The target, a glutaredoxin domain-containing protein from Heterotrichida: MGCQCSTFDKHSEARIDLTEPFSEIIRSQINEYQVLLYSKSFCEQSRLAKQLLRKNSIQFEYFELDNMNDDGQAQSALQTFTGKKATPYVFICGKFYGGLKELQKGLESGEFKKGINAL

The starting binder, a nanobody: EVQLVESGGGVVQPGGSLRLSCAASGFTVSKVGMYWYRQAAGIERELIASINKDGKTKYVDSVKGRFTISRDNSENTMYLQMNSLRAEDTGLYYCTAFLWGPPGSPGGGLQIYWGQGTLVTVSS

Residues are numbered sequentially along each chain, not by an antibody scheme. The site on the target combines a hydrophobic helical patch (P21, F22, I25), the nearby acids E20 and E24, a strand carrying E61, Y62 and F63, and the stretch around N67. The binder starts with CDR3 across the patch and strand, CDR2 by the acids, and its framework against target I16.

Every structure and outcome here is computed; nothing comes from a binding experiment.

## Step 1: N52Q+K58R+P103H

In the binder's CDR2, N52 hydrogen-bonds to target E24 and K58 forms a salt bridge with E20. In CDR3, P103 rests on target Y33, E61 and F63. How would you rate these swaps together?

Prediction: Very harmful, most likely. The variant has no reliable placement on the target, so its contacts cannot be read and no single swap can be blamed. The starting design remains the incumbent, the best so far.

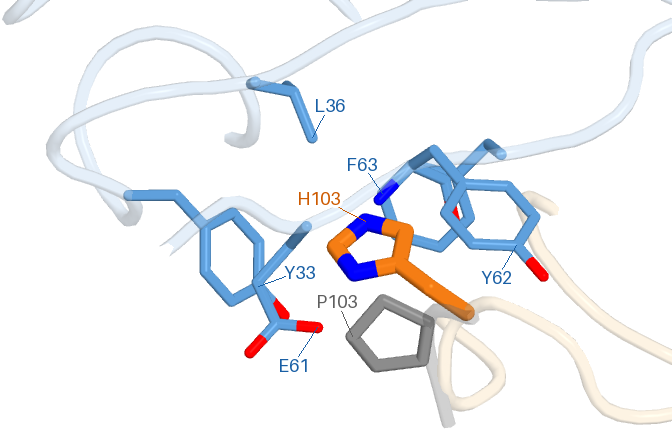
P103H, with the variant laid onto the earlier pose near target Y33, E61 and F63, shows the old side chain in gray, the new in orange and target residues in blue. Each close-up shows one of several predicted models, with close polar atoms joined by dashes; the text goes by what most predictions agree on, which may be fewer bonds.

## Step 2: P103Y

Only the proline against target Y33, E61 and F63 changes here. Does tyrosine weaken or strengthen binding?

Prediction: Weakens, severely. Again no dependable complex emerges, and the swap is dropped. Proline is compact and restricts the backbone, so it may both fit this aromatic surface and hold CDR3 in shape.

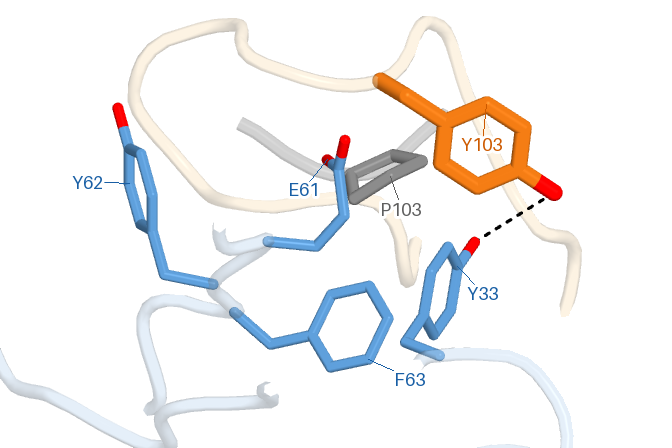
P103Y is shown beside target Y33, E61, Y62 and F63.

## Step 3: I112L

I112, late in CDR3, grazes target L18 and F22. Is binding up, down or flat with leucine?

Prediction: Far down. The binder finds no convincing position, and the incumbent stays. Leucine moves the side chain's branch away from the backbone, which could matter for loop shape, but such light contacts do not explain so large a loss.

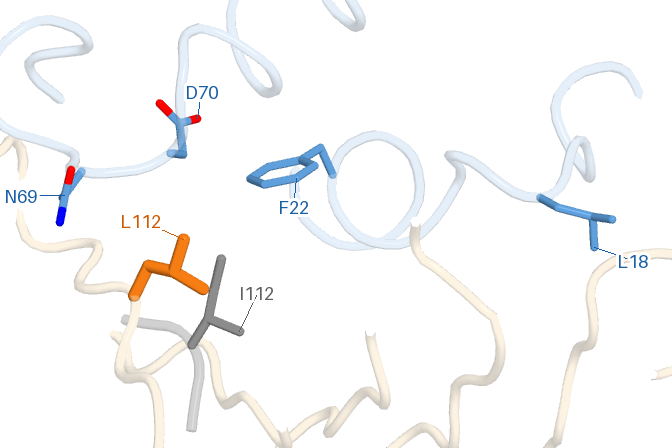
I112L appears with target L18, F22, N69 and D70.

## Step 4: S105Y

S105 in CDR3 only brushes target Y62. What is your call on tyrosine: keep, cut or indifferent?

Prediction: Indifferent; modelled binding is about level, so serine stays. The tyrosine makes no lasting contact with the target and probably points into solvent.

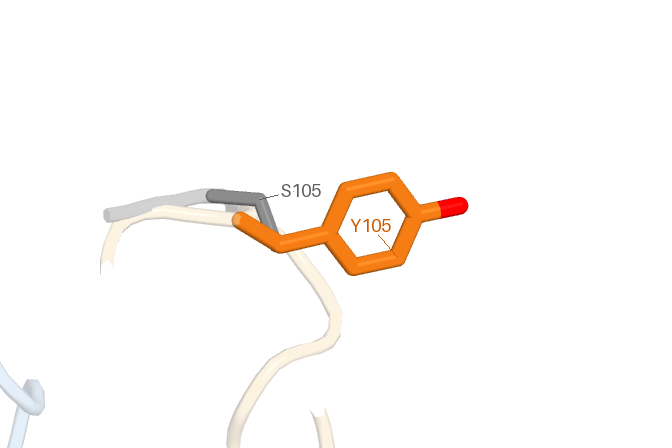
S105Y is shown with no target residue near enough to draw.

## Step 5: G104S

G104 in CDR3 hydrogen-bonds to target Y62, including a backbone-to-backbone link. How does serine rate as a replacement?

Prediction: Beneficial, most likely, and G104S enters the incumbent. S104 keeps the backbone pairing, lies against Y62, and hydrogen-bonds to both E61 and the Y62 backbone. An exposed strand offers polar partners at close range, and a small hydroxyl side chain seems able to use them without pushing the loop away.

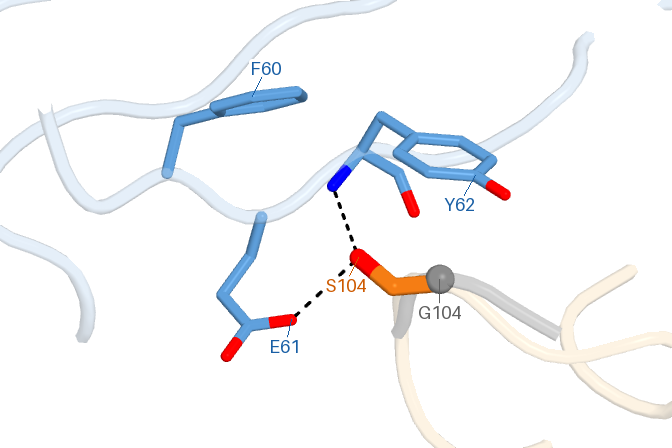
G104S sits beside target F60, E61 and Y62.

## Step 6: G108D

G108 in CDR3 skims target F63 and N67. Does aspartate strengthen binding or weaken it?

Prediction: Neither; it is roughly steady, and glycine stays. D108 makes only faint contact with N67. Elsewhere, binder Y37 gains contact with target I16, while binder L110 loses a backbone hydrogen bond to N69. These changes may offset each other.

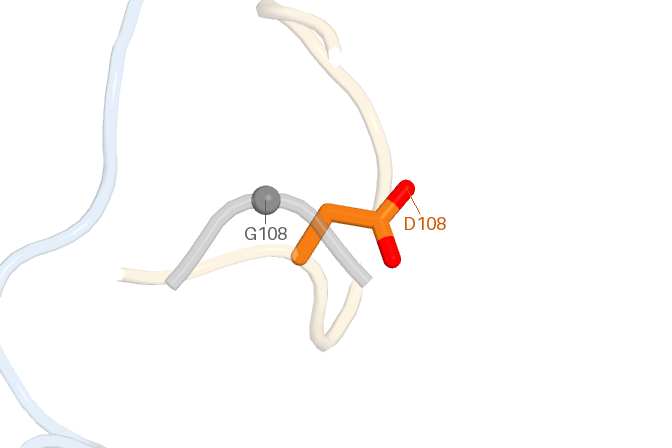
G108D is drawn without target residues, as none is close enough.

## Step 7: F98I+W100T+I112V

In the incumbent's CDR3, F98 covers target P21, F22 and I25, and W100 spans I25, Q29, F63 and M68. Binder I112 now meets F22 and D70, with its backbone hydrogen-bonded to N69. With all three side chains smaller, is binding up, down or flat?

Prediction: Up, and all three swaps carry forward. I98 retains F22 and I25, T100 touches only I25, and V112 preserves its predecessor's contacts. Binder L110 now reaches target I25, and binder K58 gains a salt bridge with E24. Less bulk may let neighbouring residues settle onto the helix, although the credit cannot be divided among the swaps.

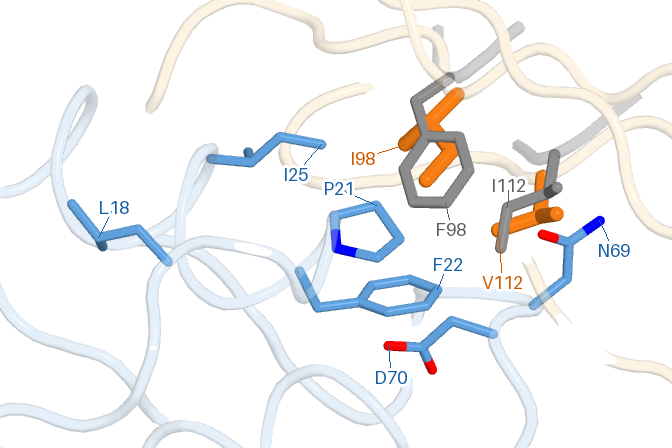
F98I+I112V is shown against target P21, F22, I25, N69 and D70.

## Step 8: T57A+T100W+G107N

Binder T100 touches target I25, while T57 in CDR2 and G107 in CDR3 have no regular partner. Would you keep this set, cut it, or be indifferent?

Prediction: Cut; computed binding worsens. W100 reaches I25, Q29 and F63, N107 grazes N67, and A57 stays out of contact. The binder shifts, bringing framework Y37 and R45 onto target I16, but its L110 leaves I25 and its Q111 loses a hydrogen bond to N67. Tryptophan's bulk could drive that shift, though the accompanying swaps leave this uncertain.

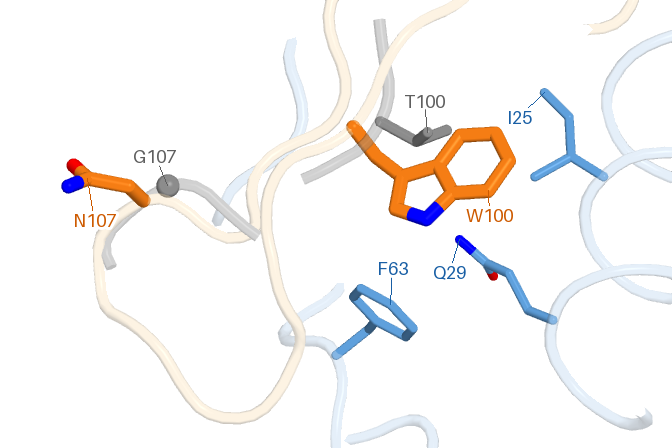
T100W+G107N appears with target I25, Q29 and F63.

## Step 9: V32Y

V32 in CDR1 has no consistent contact with the target. How would you rate tyrosine here?

Prediction: Beneficial, most likely, and V32Y joins the incumbent. Y32 has no consistent target partner either, so contacts do not explain the gain. It might support the binder's own loops.

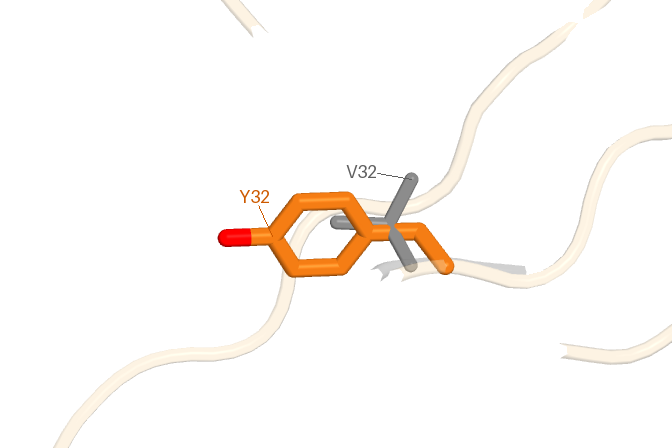
V32Y is pictured with no target residue in drawing range.

## Step 10: K56W+P103I+S104M

K56 in CDR2 lies near target K10, another positive charge. Binder P103 sits on Y33, E61 and F63, and S104 hydrogen-bonds to E61 and Y62. Do these swaps weaken or strengthen binding?

Prediction: They weaken it greatly and are discarded. No trustworthy arrangement of the complex remains. Any relief of charge repulsion is probably outweighed by losing proline's rigidity and serine's hydroxyl, though the effects are not separated.

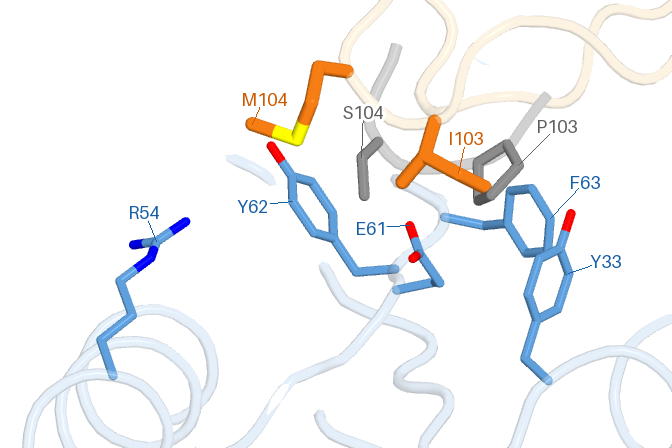
P103I+S104M is shown near target Y33, E61, Y62 and F63.

## Step 11: Y59F+G101F+V112I

Y59 in CDR2 brushes target I16, and G101 in CDR3 skims F63. Binder V112 contacts F22 and D70 and bonds to N69 through its backbone. Up, down or flat after these swaps?

Prediction: Down, so the incumbent holds. F59 loses its light touch on I16, F101 still only skims F63, and I112 matches valine's contacts. These small differences leave the cause unclear; replacing a flexible glycine could strain CDR3.

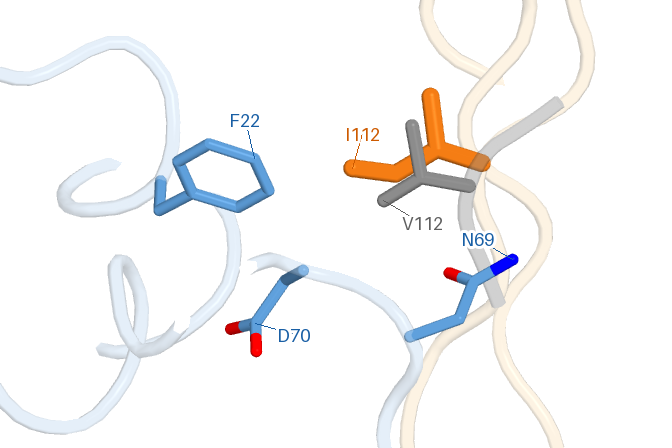
V112I is drawn beside target F22, N69 and D70.

## Step 12: Y35H+I98P+G101K

Y35 in CDR1 leans on target P21. In CDR3, I98 lies on F22 and I25, and G101 grazes F63. What is the call: keep, cut or indifferent?

Prediction: Cut; expected binding falls sharply. The binder can no longer be placed with confidence. Proline removes a backbone hydrogen-bond donor and could distort the base of CDR3, while histidine and lysine bring polarity near hydrophobic target residues. Any of these could contribute.

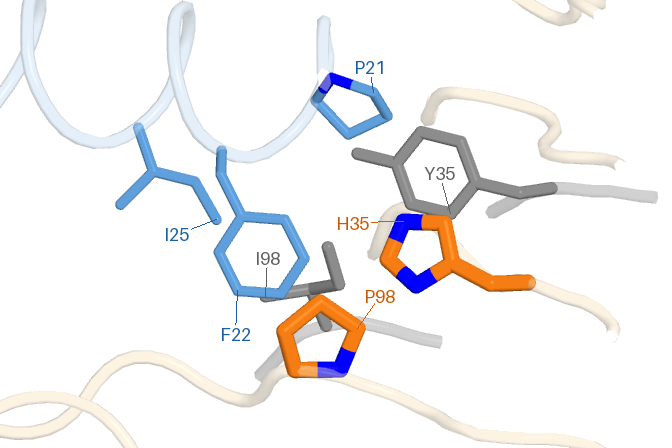
Y35H+I98P appears with target P21, F22 and I25.

## Step 13: I98Y

Binder I98, on target F22 and I25, now changes alone. How does tyrosine rate?

Prediction: Harmful, most likely, so isoleucine stays. Y98 touches P21 as well as F22 and I25, much as the earlier phenylalanine does. Reaching more of the target need not mean fitting it better: the ring may be too bulky for close seating.

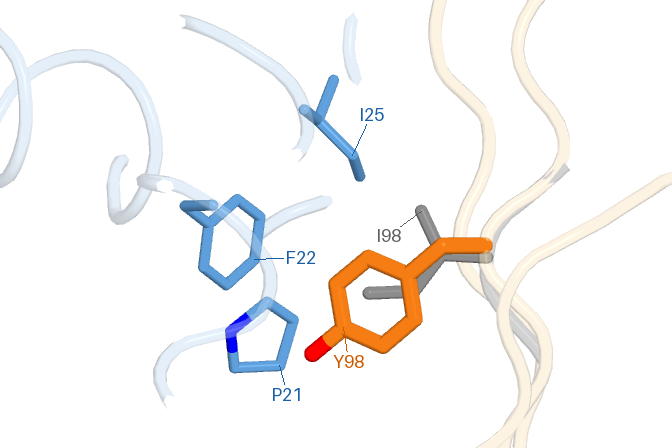
I98Y is shown against target P21, F22 and I25.

## Step 14: I98V

Valine is one carbon smaller than the isoleucine facing target F22 and I25. Does it strengthen or weaken binding?

Prediction: Weakens, and the incumbent is unchanged. V98 still meets both residues, but framework L47 loses contact with target I16. With a larger and a smaller residue both faring worse, the position appears to need a closely matched hydrophobic volume.

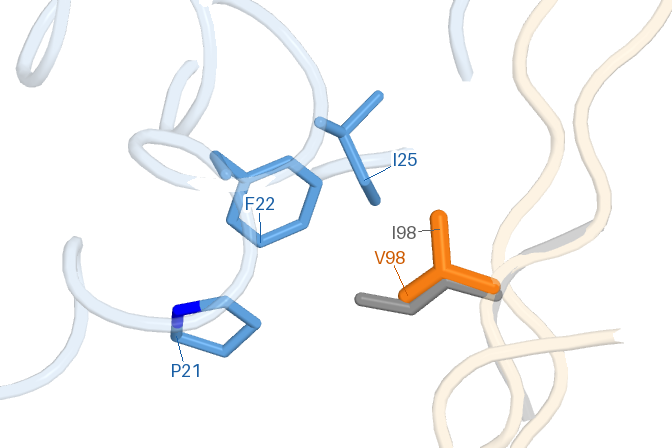
I98V is pictured with target P21, F22 and I25.

## Step 15: G108D

In the present incumbent, G108 lightly touches target F63, E64, N67 and M68. Is binding up, down or flat with aspartate in this setting?

Prediction: Far down, and glycine is retained. D108 keeps only a faint contact with N67. The same swap is about neutral in step 6, but the loop now seems to lie nearer the target, including acidic E64, and may have less tolerance for added bulk and negative charge. A swap's effect can depend on the design that receives it.

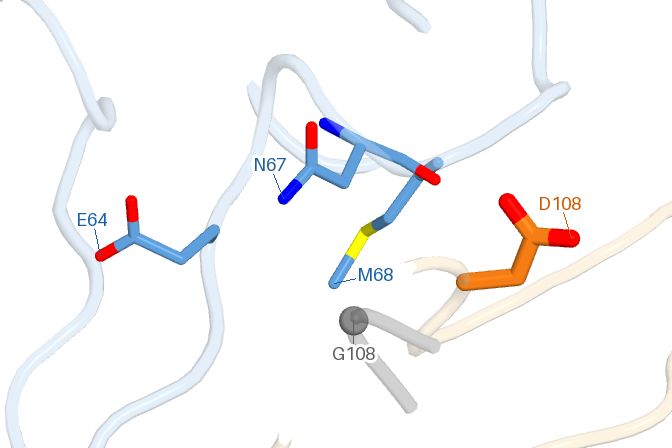
G108D is shown near target E64, N67 and M68.

## What this target wants

The best design carries V32Y+F98I+W100T+G104S+I112V. It is predicted to bind far better than the start, with moderate confidence in the modelled interface.

Its sequence: EVQLVESGGGVVQPGGSLRLSCAASGFTVSKYGMYWYRQAAGIERELIASINKDGKTKYVDSVKGRFTISRDNSENTMYLQMNSLRAEDTGLYYCTAILTGPPSSPGGGLQVYWGQGTLVTVSS

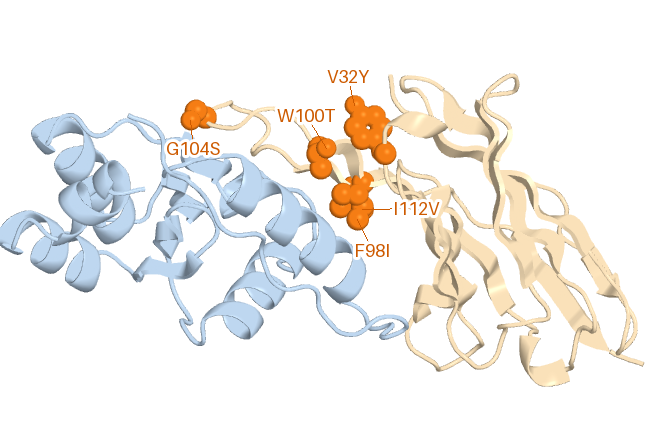
The whole final complex shows the target in pale blue and the binder in pale orange, with side chains that differ from the start as orange spheres.

Over the target's P21, F22 and I25, the predictions favor a fitted, largely hydrophobic surface: binder Y35, L47 and L110, isoleucine at 98, and the compact T100 and V112, whose support comes only from combined swaps. Along the target's strand, they favor proline at binder position 103 and a small hydrogen-bonding serine at 104. Around these, binder K58 pairs with target E20 and E24, while P106, Q111 and V112 supply hydrogen bonds to N67 or N69. Tyrosine at binder position 32 is favored without an evident contact.

The predictions argue against replacing binder P103, using tyrosine or valine at 98, placing leucine at 112, or putting aspartate at 108 in the final loop. Overall, they favor a closely fitted CDR3 over one loaded with large aromatic side chains.